# Side-chain substitutions in a minibinder for a DUF3795 protein

The target is a DUF3795 domain-containing protein from Methanobacteriaceae, and the binder is a 77-residue minibinder. All structures and binding outcomes described here are computed, and none is measured.

Target sequence: MKMPEKIDNMMFAPCGMNCKLCIKHISKSNPCPGCLIDSPNKTKNALKCKIKKCLETKRVKYCGRCSEFPCKLMKKQDKNYKKRYNYSTLDNAKRITYTGINRIMLEDKLNWECPSCGGIISIQERVCSDCGLNKED

Starting design: QISADARYVSRRDARRVVRRAEREVRRRLGVDPHSPKGRQVRRYLRQLRELISSGGDYVSIRTVRRTVRLILRILRR

Structure prediction before any mutation:
Amino acid sequence: MKMPEKIDNMMFAPCGMNCKLCIKHISKSNPCPGCLIDSPNKTKNALKCKIKKCLETKRVKYCGRCSEFPCKLMKKQDKNYKKRYNYSTLDNAKRITYTGINRIMLEDKLNWECPSCGGIISIQERVCSDCGLNKED
Amino acid sequence: QISADARYVSRRDARRVVRRAEREVRRRLGVDPHSPKGRQVRRYLRQLRELISSGGDYVSIRTVRRTVRLILRILRR
């Protein structure tokens, strides 16, 4: 999947994840449309997300702006993503306190676009979905 | 602090890094900015300028430095 010229702001999930960088979104078979898109094609994990349900109850749009941040749910997600993917979801969620979604999406495009072919590098695999180039830090 | 990846700097400080990269591009790119190499470098510079000028007072210094490193690698090819 090629990185778009501009990542749609609707791809910025309430938990702070950019769904454009998710391996389940860039999958060739039955791709997840993103956490904020109403679709029956969402993954079971996206449909059952406790963090999204919490935000709906509290009427808070982003976890990074929640008065209880970083809460137990966000800390649990962070431990799992750090262990599995070397990726801090707490750091990612806090970005909304420093800048707006438009700049977040520009940063993510620059950081996760394959410099060889313009494909998307997922946070889970850290390789280009199109050419297989490994992400360099 | 949560991590070095959350490190943000002022737009002014980020612009200094980009201006240094722009000078290096001018020195190394030579006479054909419309070559494939030249077009790729100019695209990344445009995106860096957009990143710095778009909303918010702070920008990720890691993003800026990483993109500058990519530009310099392209110039060395």

The starting design lays its second and third helices against a mostly helical surface near the target's C-terminus. Binder Gln47, Glu50, Leu51 and Thr63 cover a patch around target Leu106 and Leu110, while binder Leu70 rests on target Pro115. The end of binder helix 2 and the following loop offer backbone hydrogen bonds to target Arg103. Binder arginines reach target Glu113, Glu136 and Asp137. Each variant is made from the running best, initially this design, and compared with it.

1. Y8R with Q47W is predicted to diminish binding sharply, and the variant cannot be placed reliably on the target. Binder Tyr8, in a loop, had rested against target Tyr98, and Gln47, in helix 2, against target Leu110. Losing an aromatic contact or crowding the interface with tryptophan could each be responsible.

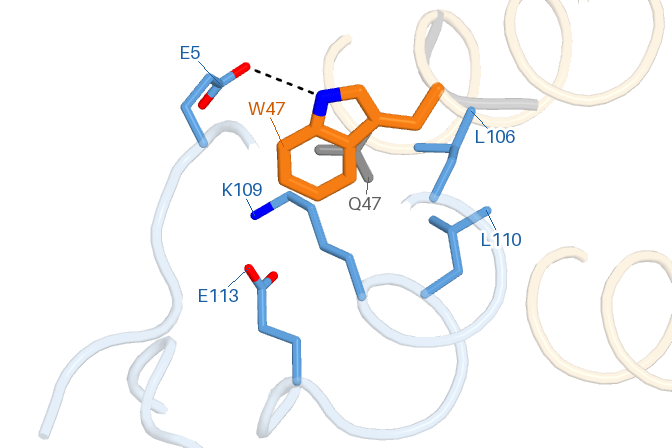
Q47W near target Glu5, Leu106, Lys109, Leu110 and Glu113, with the old side chain in gray, the new one in orange and target residues in blue. Each close-up shows one of several predicted models, with close polar atoms joined by dashes; the text counts only contacts that most of the models share.

2. With T67I, computed binding goes down. Binder Thr67, in helix 3, only grazes target Leu110, whereas isoleucine makes a fuller nonpolar contact. However, binder Gln40 loses its hydrogen bond to the backbone of target Pro115. The larger side chain may shift the helices enough to cancel the local gain.

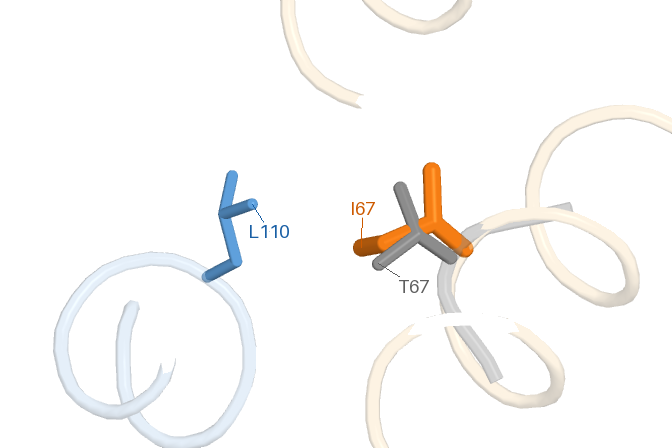
T67I beside target Leu110.

3. The variant carrying S60P and T63V ranks lower, and its binding position is uncertain. Binder Ser60, in the loop before helix 3, had only brushed target Glu107. Binder Thr63, in that helix, had lain against target Glu107, Leu110 and Asn111, hydrogen bonding to the last. Valine cannot form that bond, and proline restricts the backbone, so either could contribute.

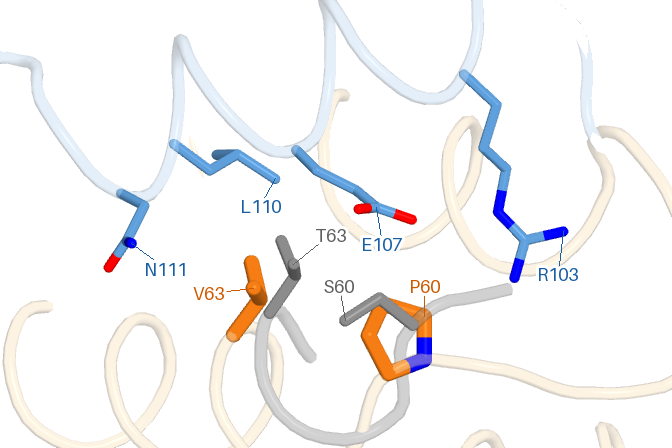
T63V and S60P with target Arg103, Glu107, Leu110 and Asn111.

4. I52D makes the modelled interaction much weaker, leaving no dependable bound arrangement. Binder Ile52, in helix 2, has only slight contact with target Arg103, too little to explain the result. Aspartate might seem a good partner for arginine, but it favors helices poorly and may remove nonpolar support from the binder's own fold.

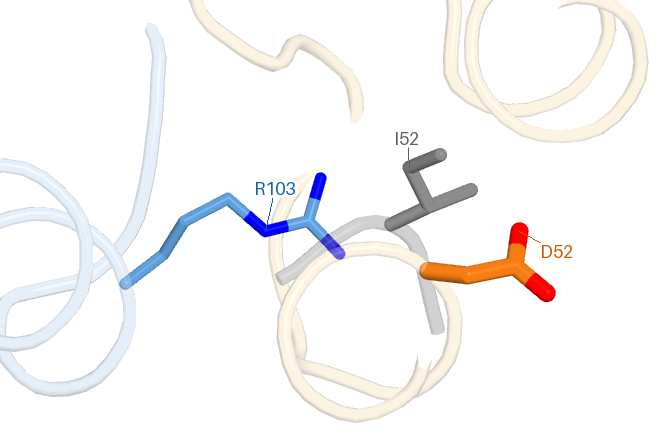
I52D beside target Arg103.

5. R62V with T63V leaves computed binding about the same, and the running best stands. Binder helix 3 loses both the salt bridge from Arg62 to target Asp137 and the hydrogen bond from Thr63 to target Asn111. Val63, similar in shape to threonine, still fits against target Glu107, Leu110 and Asn111. Shape appears to matter more than the hydroxyl, which casts suspicion on the proline in variant 3.

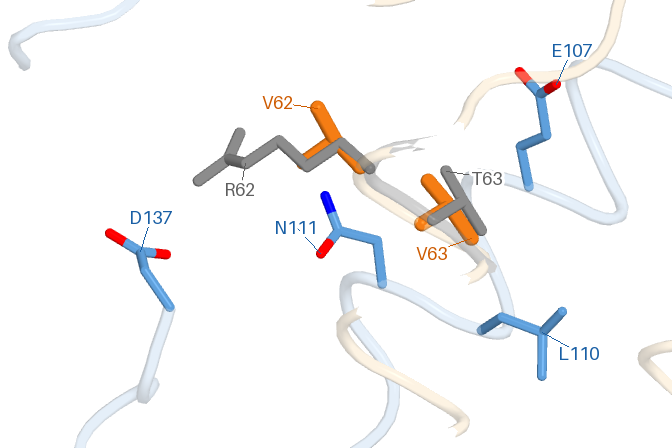
T63V and R62V with target Glu107, Leu110, Asn111 and Asp137.

6. D57N and V59L together rank about level with the running best and are not kept. Both lie in the loop between binder helices 2 and 3, where neither Asp57 nor Asn57 holds a lasting target contact. Binder Leu59 leans on target Arg103 more fully than valine does, but binder Arg66 loses its hydrogen bond to the backbone of target Asn111. These changes may offset each other.

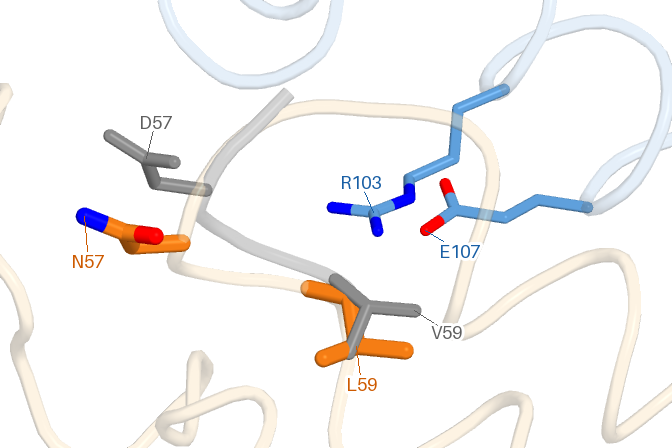
V59L and D57N near target Arg103 and Glu107.

7. Y8A with Y44I ranks far lower, and the prediction settles on no clear complex. Alanine removes the binder ring that met target Tyr98. Binder Tyr44, in helix 2, had lightly touched target Leu110, Glu113 and Pro115. Tyr8 is a common factor with variant 1, but neither variant tests it alone.

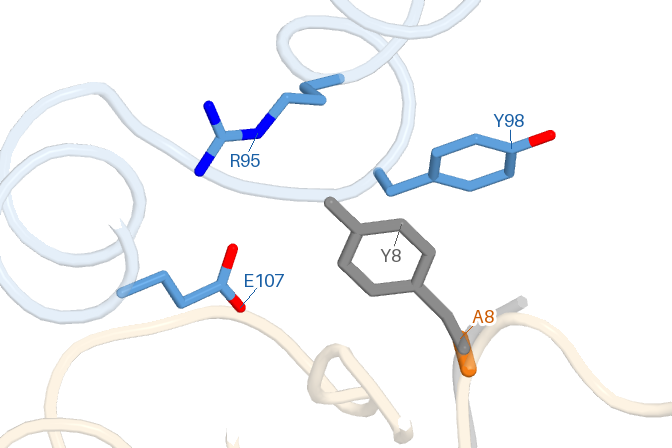
Y8A laid onto the earlier design's pose, with target Arg95, Tyr98 and Glu107.

8. Q47E is predicted to boost binding and becomes the running best. Binder Glu47 keeps glutamine's contact with target Leu110 and adds a salt bridge to target Lys109, with almost no change in size. That pairing apparently outweighs both the nearby negative charges of target Glu5 and Glu113 and the loss of the hydrogen bond from binder Arg66 to the backbone of target Asn111.

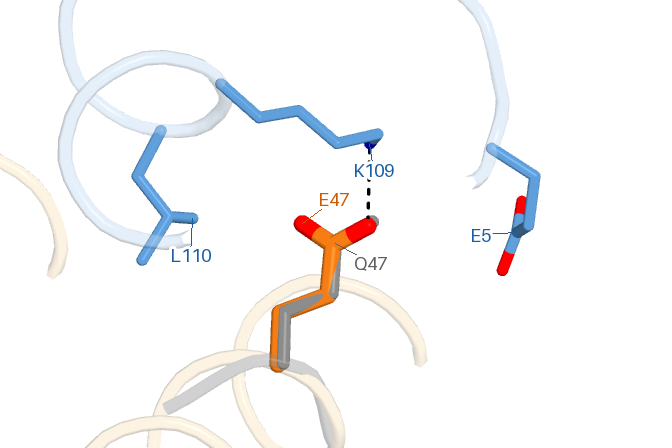
Q47E with target Glu5, Lys109 and Leu110.

9. When L51F is combined with S60K, computed binding goes down steeply. Binder Phe51, in helix 2, keeps leucine's contacts with target Arg103, Leu106, Glu107 and Leu110. Binder Lys60 gains a salt bridge to target Glu107, and binder Thr63 a hydrogen bond to it. Against this, Lys60 approaches the positive target Arg95, and binder Glu47 leaves target Leu110. Crowding or repulsion may be involved, but the contacts do not readily explain so large a drop.

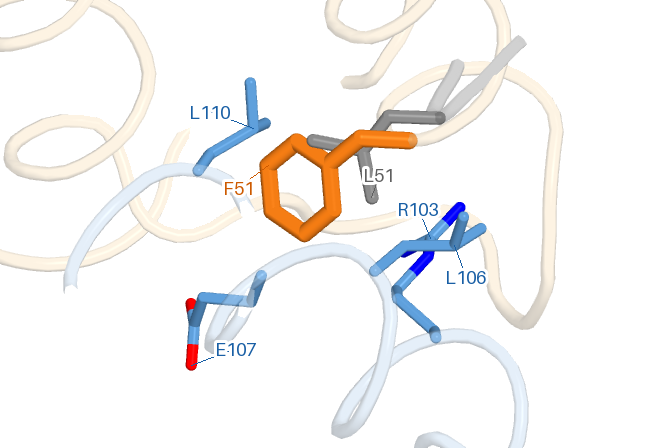
L51F with target Arg103, Leu106, Glu107 and Leu110.

10. Y44A and I52R make the modelled interaction far weaker, with no trustworthy placement. Both alter binder helix 2, where Tyr44 had skimmed target Leu110 and Pro115, and the backbone of Ile52 now hydrogen bonds to target Arg103. Arginine would put a positive charge near that target arginine, while alanine removes most of a large side chain. Their effects cannot be separated.

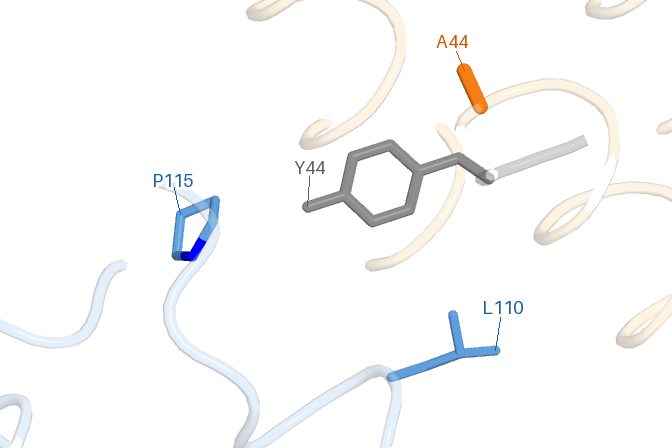
Y44A laid onto the earlier design's pose, with target Leu110 and Pro115.

11. The pair I52Y and T63N ranks far lower and yields no convincing complex. Tyrosine adds bulk where the binder backbone meets target Arg103. Asparagine lacks the compact, branched shape that binder Thr63 presents to target Glu107, Leu110 and Asn111. Either change could disturb the fit.

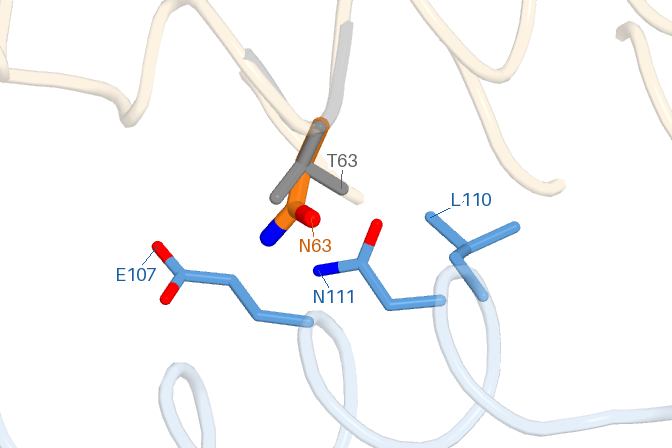
T63N laid onto the earlier design's pose, with target Glu107, Leu110 and Asn111.

12. Q1M with T63F is predicted to diminish binding greatly, and the binder's position becomes unclear. Methionine cannot reproduce the side-chain hydrogen bonding of the terminal binder Gln1, which had bonded to target Arg126. Phenylalanine may be too large for the space between binder helix 3 and target Glu107, Leu110 and Asn111, although it is not tested alone.

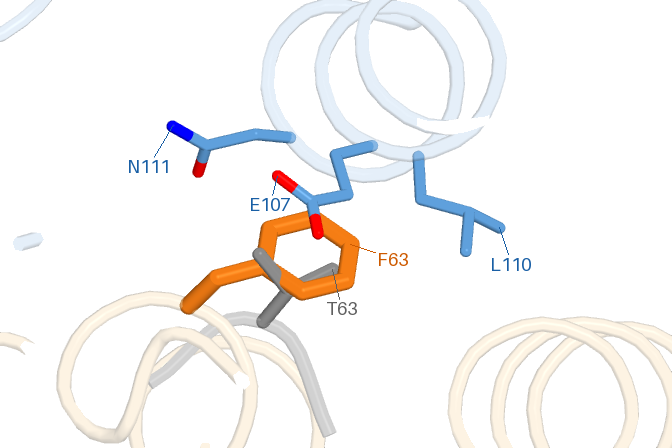
T63F with target Glu107, Leu110 and Asn111.

13. E47F lowers computed binding. The ring lies against target Glu5, Lys109 and Leu110, and binder Ile2 gains a contact with target Tyr98, but the salt bridge to target Lys109 is gone. Together with variant 8, this suggests that negative charge serves binder position 47 better than extra nonpolar surface.

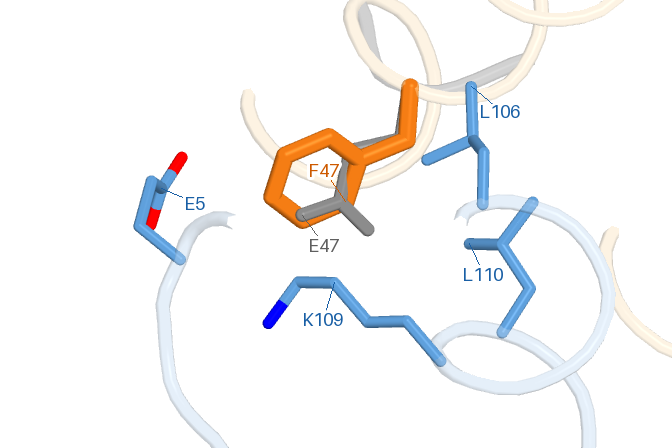
E47F with target Glu5, Leu106, Lys109 and Leu110.

14. With R11Q and R43Q, the modelled interaction gets much weaker. Neither glutamine maintains contact with the target. The substitutions remove positive charges near target Arg103 (binder Arg11, helix 1) and target Lys109 (binder Arg43, helix 2), which should relieve repulsion. However, Arg43 had also formed a salt bridge with target Glu113, and its loss is a plausible cause.

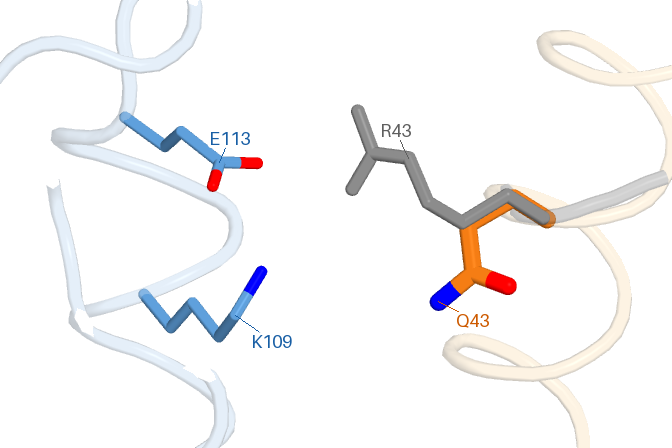
R43Q with target Lys109 and Glu113.

15. Y8H with Y44N ranks far lower, without a well-defined bound position. Smaller, more polar residues replace the binder tyrosines that met target Tyr98 and the edge of target Leu110 and Pro115. Lost nonpolar surface is a reasonable explanation, though it cannot be assigned to one site.

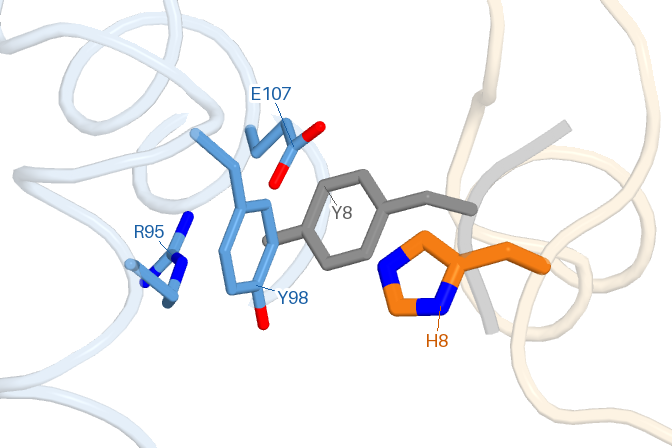
Y8H with target Arg95, Tyr98 and Glu107.

16. E47R plus L70R sends computed binding far down, and no reliable complex emerges. Binder Arg47 reverses the charge that paired with target Lys109. Binder Arg70, in helix 3, brings a charge to the site where leucine covered the nonpolar ring of target Pro115. Both look like chemical mismatches.

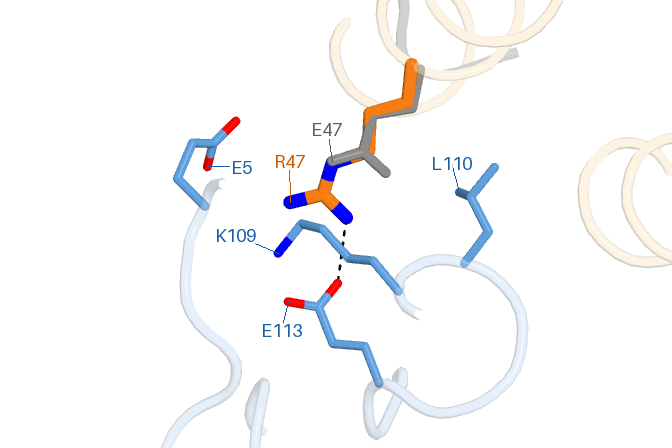
E47R with target Glu5, Lys109, Leu110 and Glu113.

17. Y44W with L70I makes the modelled interaction stronger, and both join Glu47 in the running best. Binder Trp44 spreads over target Leu110, Glu113 and Pro115, where tyrosine made only glancing contact, and binder Ile70 stays on Pro115. Binder Glu47 shifts from target Leu110 toward Lys109. Binder Arg66 regains its bond to the backbone of target Asn111, and binder Ile2 meets target Tyr98, while binder Gly56 loses a backbone bond to target Arg103. Better nonpolar fit around Pro115 may explain the gain.

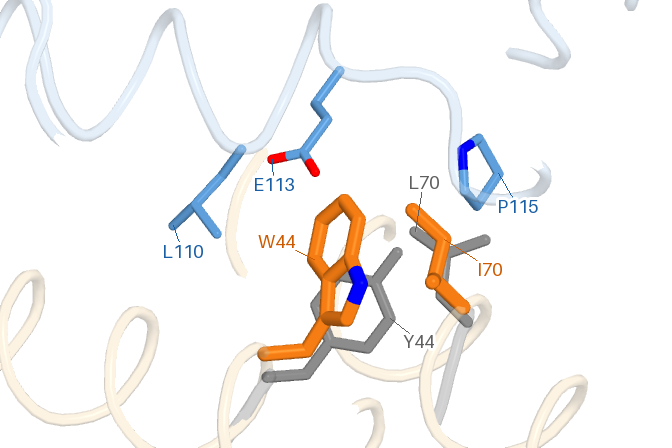
Y44W and L70I with target Leu110, Glu113 and Pro115.

18. W44V leaves predicted binding essentially unchanged, so Trp44 is retained. Valine only just reaches target Leu110. Binder Glu47 returns to that leucine as binder Thr63 leaves it, and binder Gly55 loses its bond to target Arg103. New hydrogen bonds, from binder Thr63 to target Glu107 and binder Arg69 to the backbone of target Asp137, may compensate. The large ring appears dispensable here, so it cannot simply be credited with the previous gain.

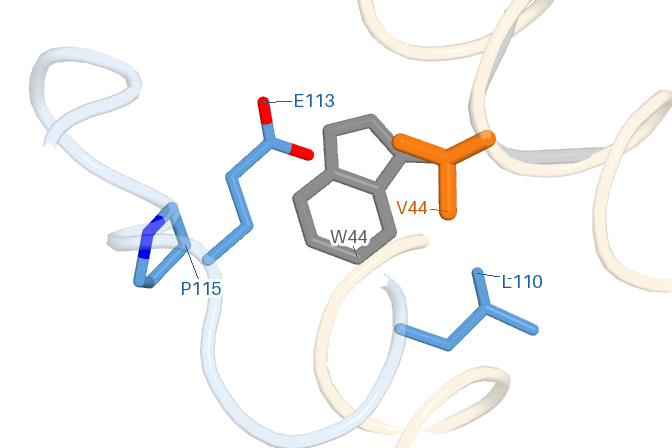
W44V with target Leu110, Glu113 and Pro115.

19. G56P with Y58E ranks higher and becomes the running best. Binder Gly56 had only skirted target Arg103, whereas Pro56 nestles against target Thr99 and Arg103 and forms a backbone hydrogen bond to the arginine. Binder Glu58 keeps tyrosine's backbone bond to Arg103. Binder Arg69 gains a bond to the backbone of target Asp137, while binder Gly55 leaves target Arg103 and binder Ile2 leaves target Tyr98. Proline may stiffen the loop, and glutamate may suit the nearby positive charge, but neither is isolated.

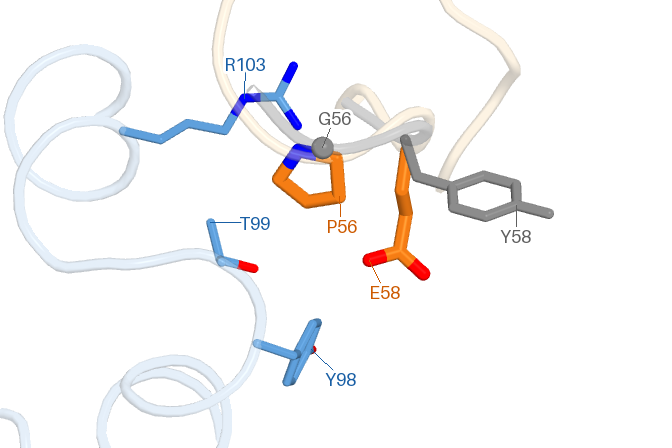
G56P and Y58E with target Tyr98, Thr99 and Arg103.

The overall best carries Y44W, Q47E, G56P, Y58E and L70I. It ranks far higher than the starting design, and its interface is predicted with confidence.

Final design: QISADARYVSRRDARRVVRRAEREVRRRLGVDPHSPKGRQVRRWLRELRELISSGPDEVSIRTVRRTVRIILRILRR

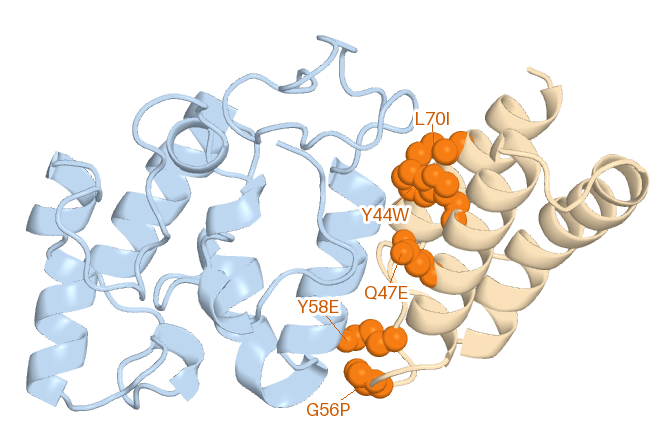
The whole final complex, with the target in pale blue, the binder in pale orange and side chains that differ from the start as orange spheres.

For this target, the predictions favor a nonpolar center with well-matched charges around it. Binder Leu51 covers target Leu106 and Leu110, and a compact, branched residue at binder position 63, threonine or valine, fits beside target Leu110 and Asn111. Nonpolar residues suit binder positions 44 and 70 near target Pro115: isoleucine at 70, accompanied by either tryptophan or valine at 44.

The clearest single preference is for glutamate at binder position 47, opposite target Lys109. The best model also pairs binder Arg43 with target Glu113 and binder Arg73 with target Glu136, while binder Arg66 hydrogen bonds to the target backbone. Target Arg103 is held by backbone bonds from binder Leu51 and the following loop, where Pro56 and Glu58 are favored together.

The predictions argue against aspartate at binder position 52, phenylalanine at 47 and isoleucine at 67. They also suggest caution in replacing binder Tyr8 or Arg43, enlarging residue 51 or 63, or placing arginine at 47 or 70, although those changes appear only in pairs.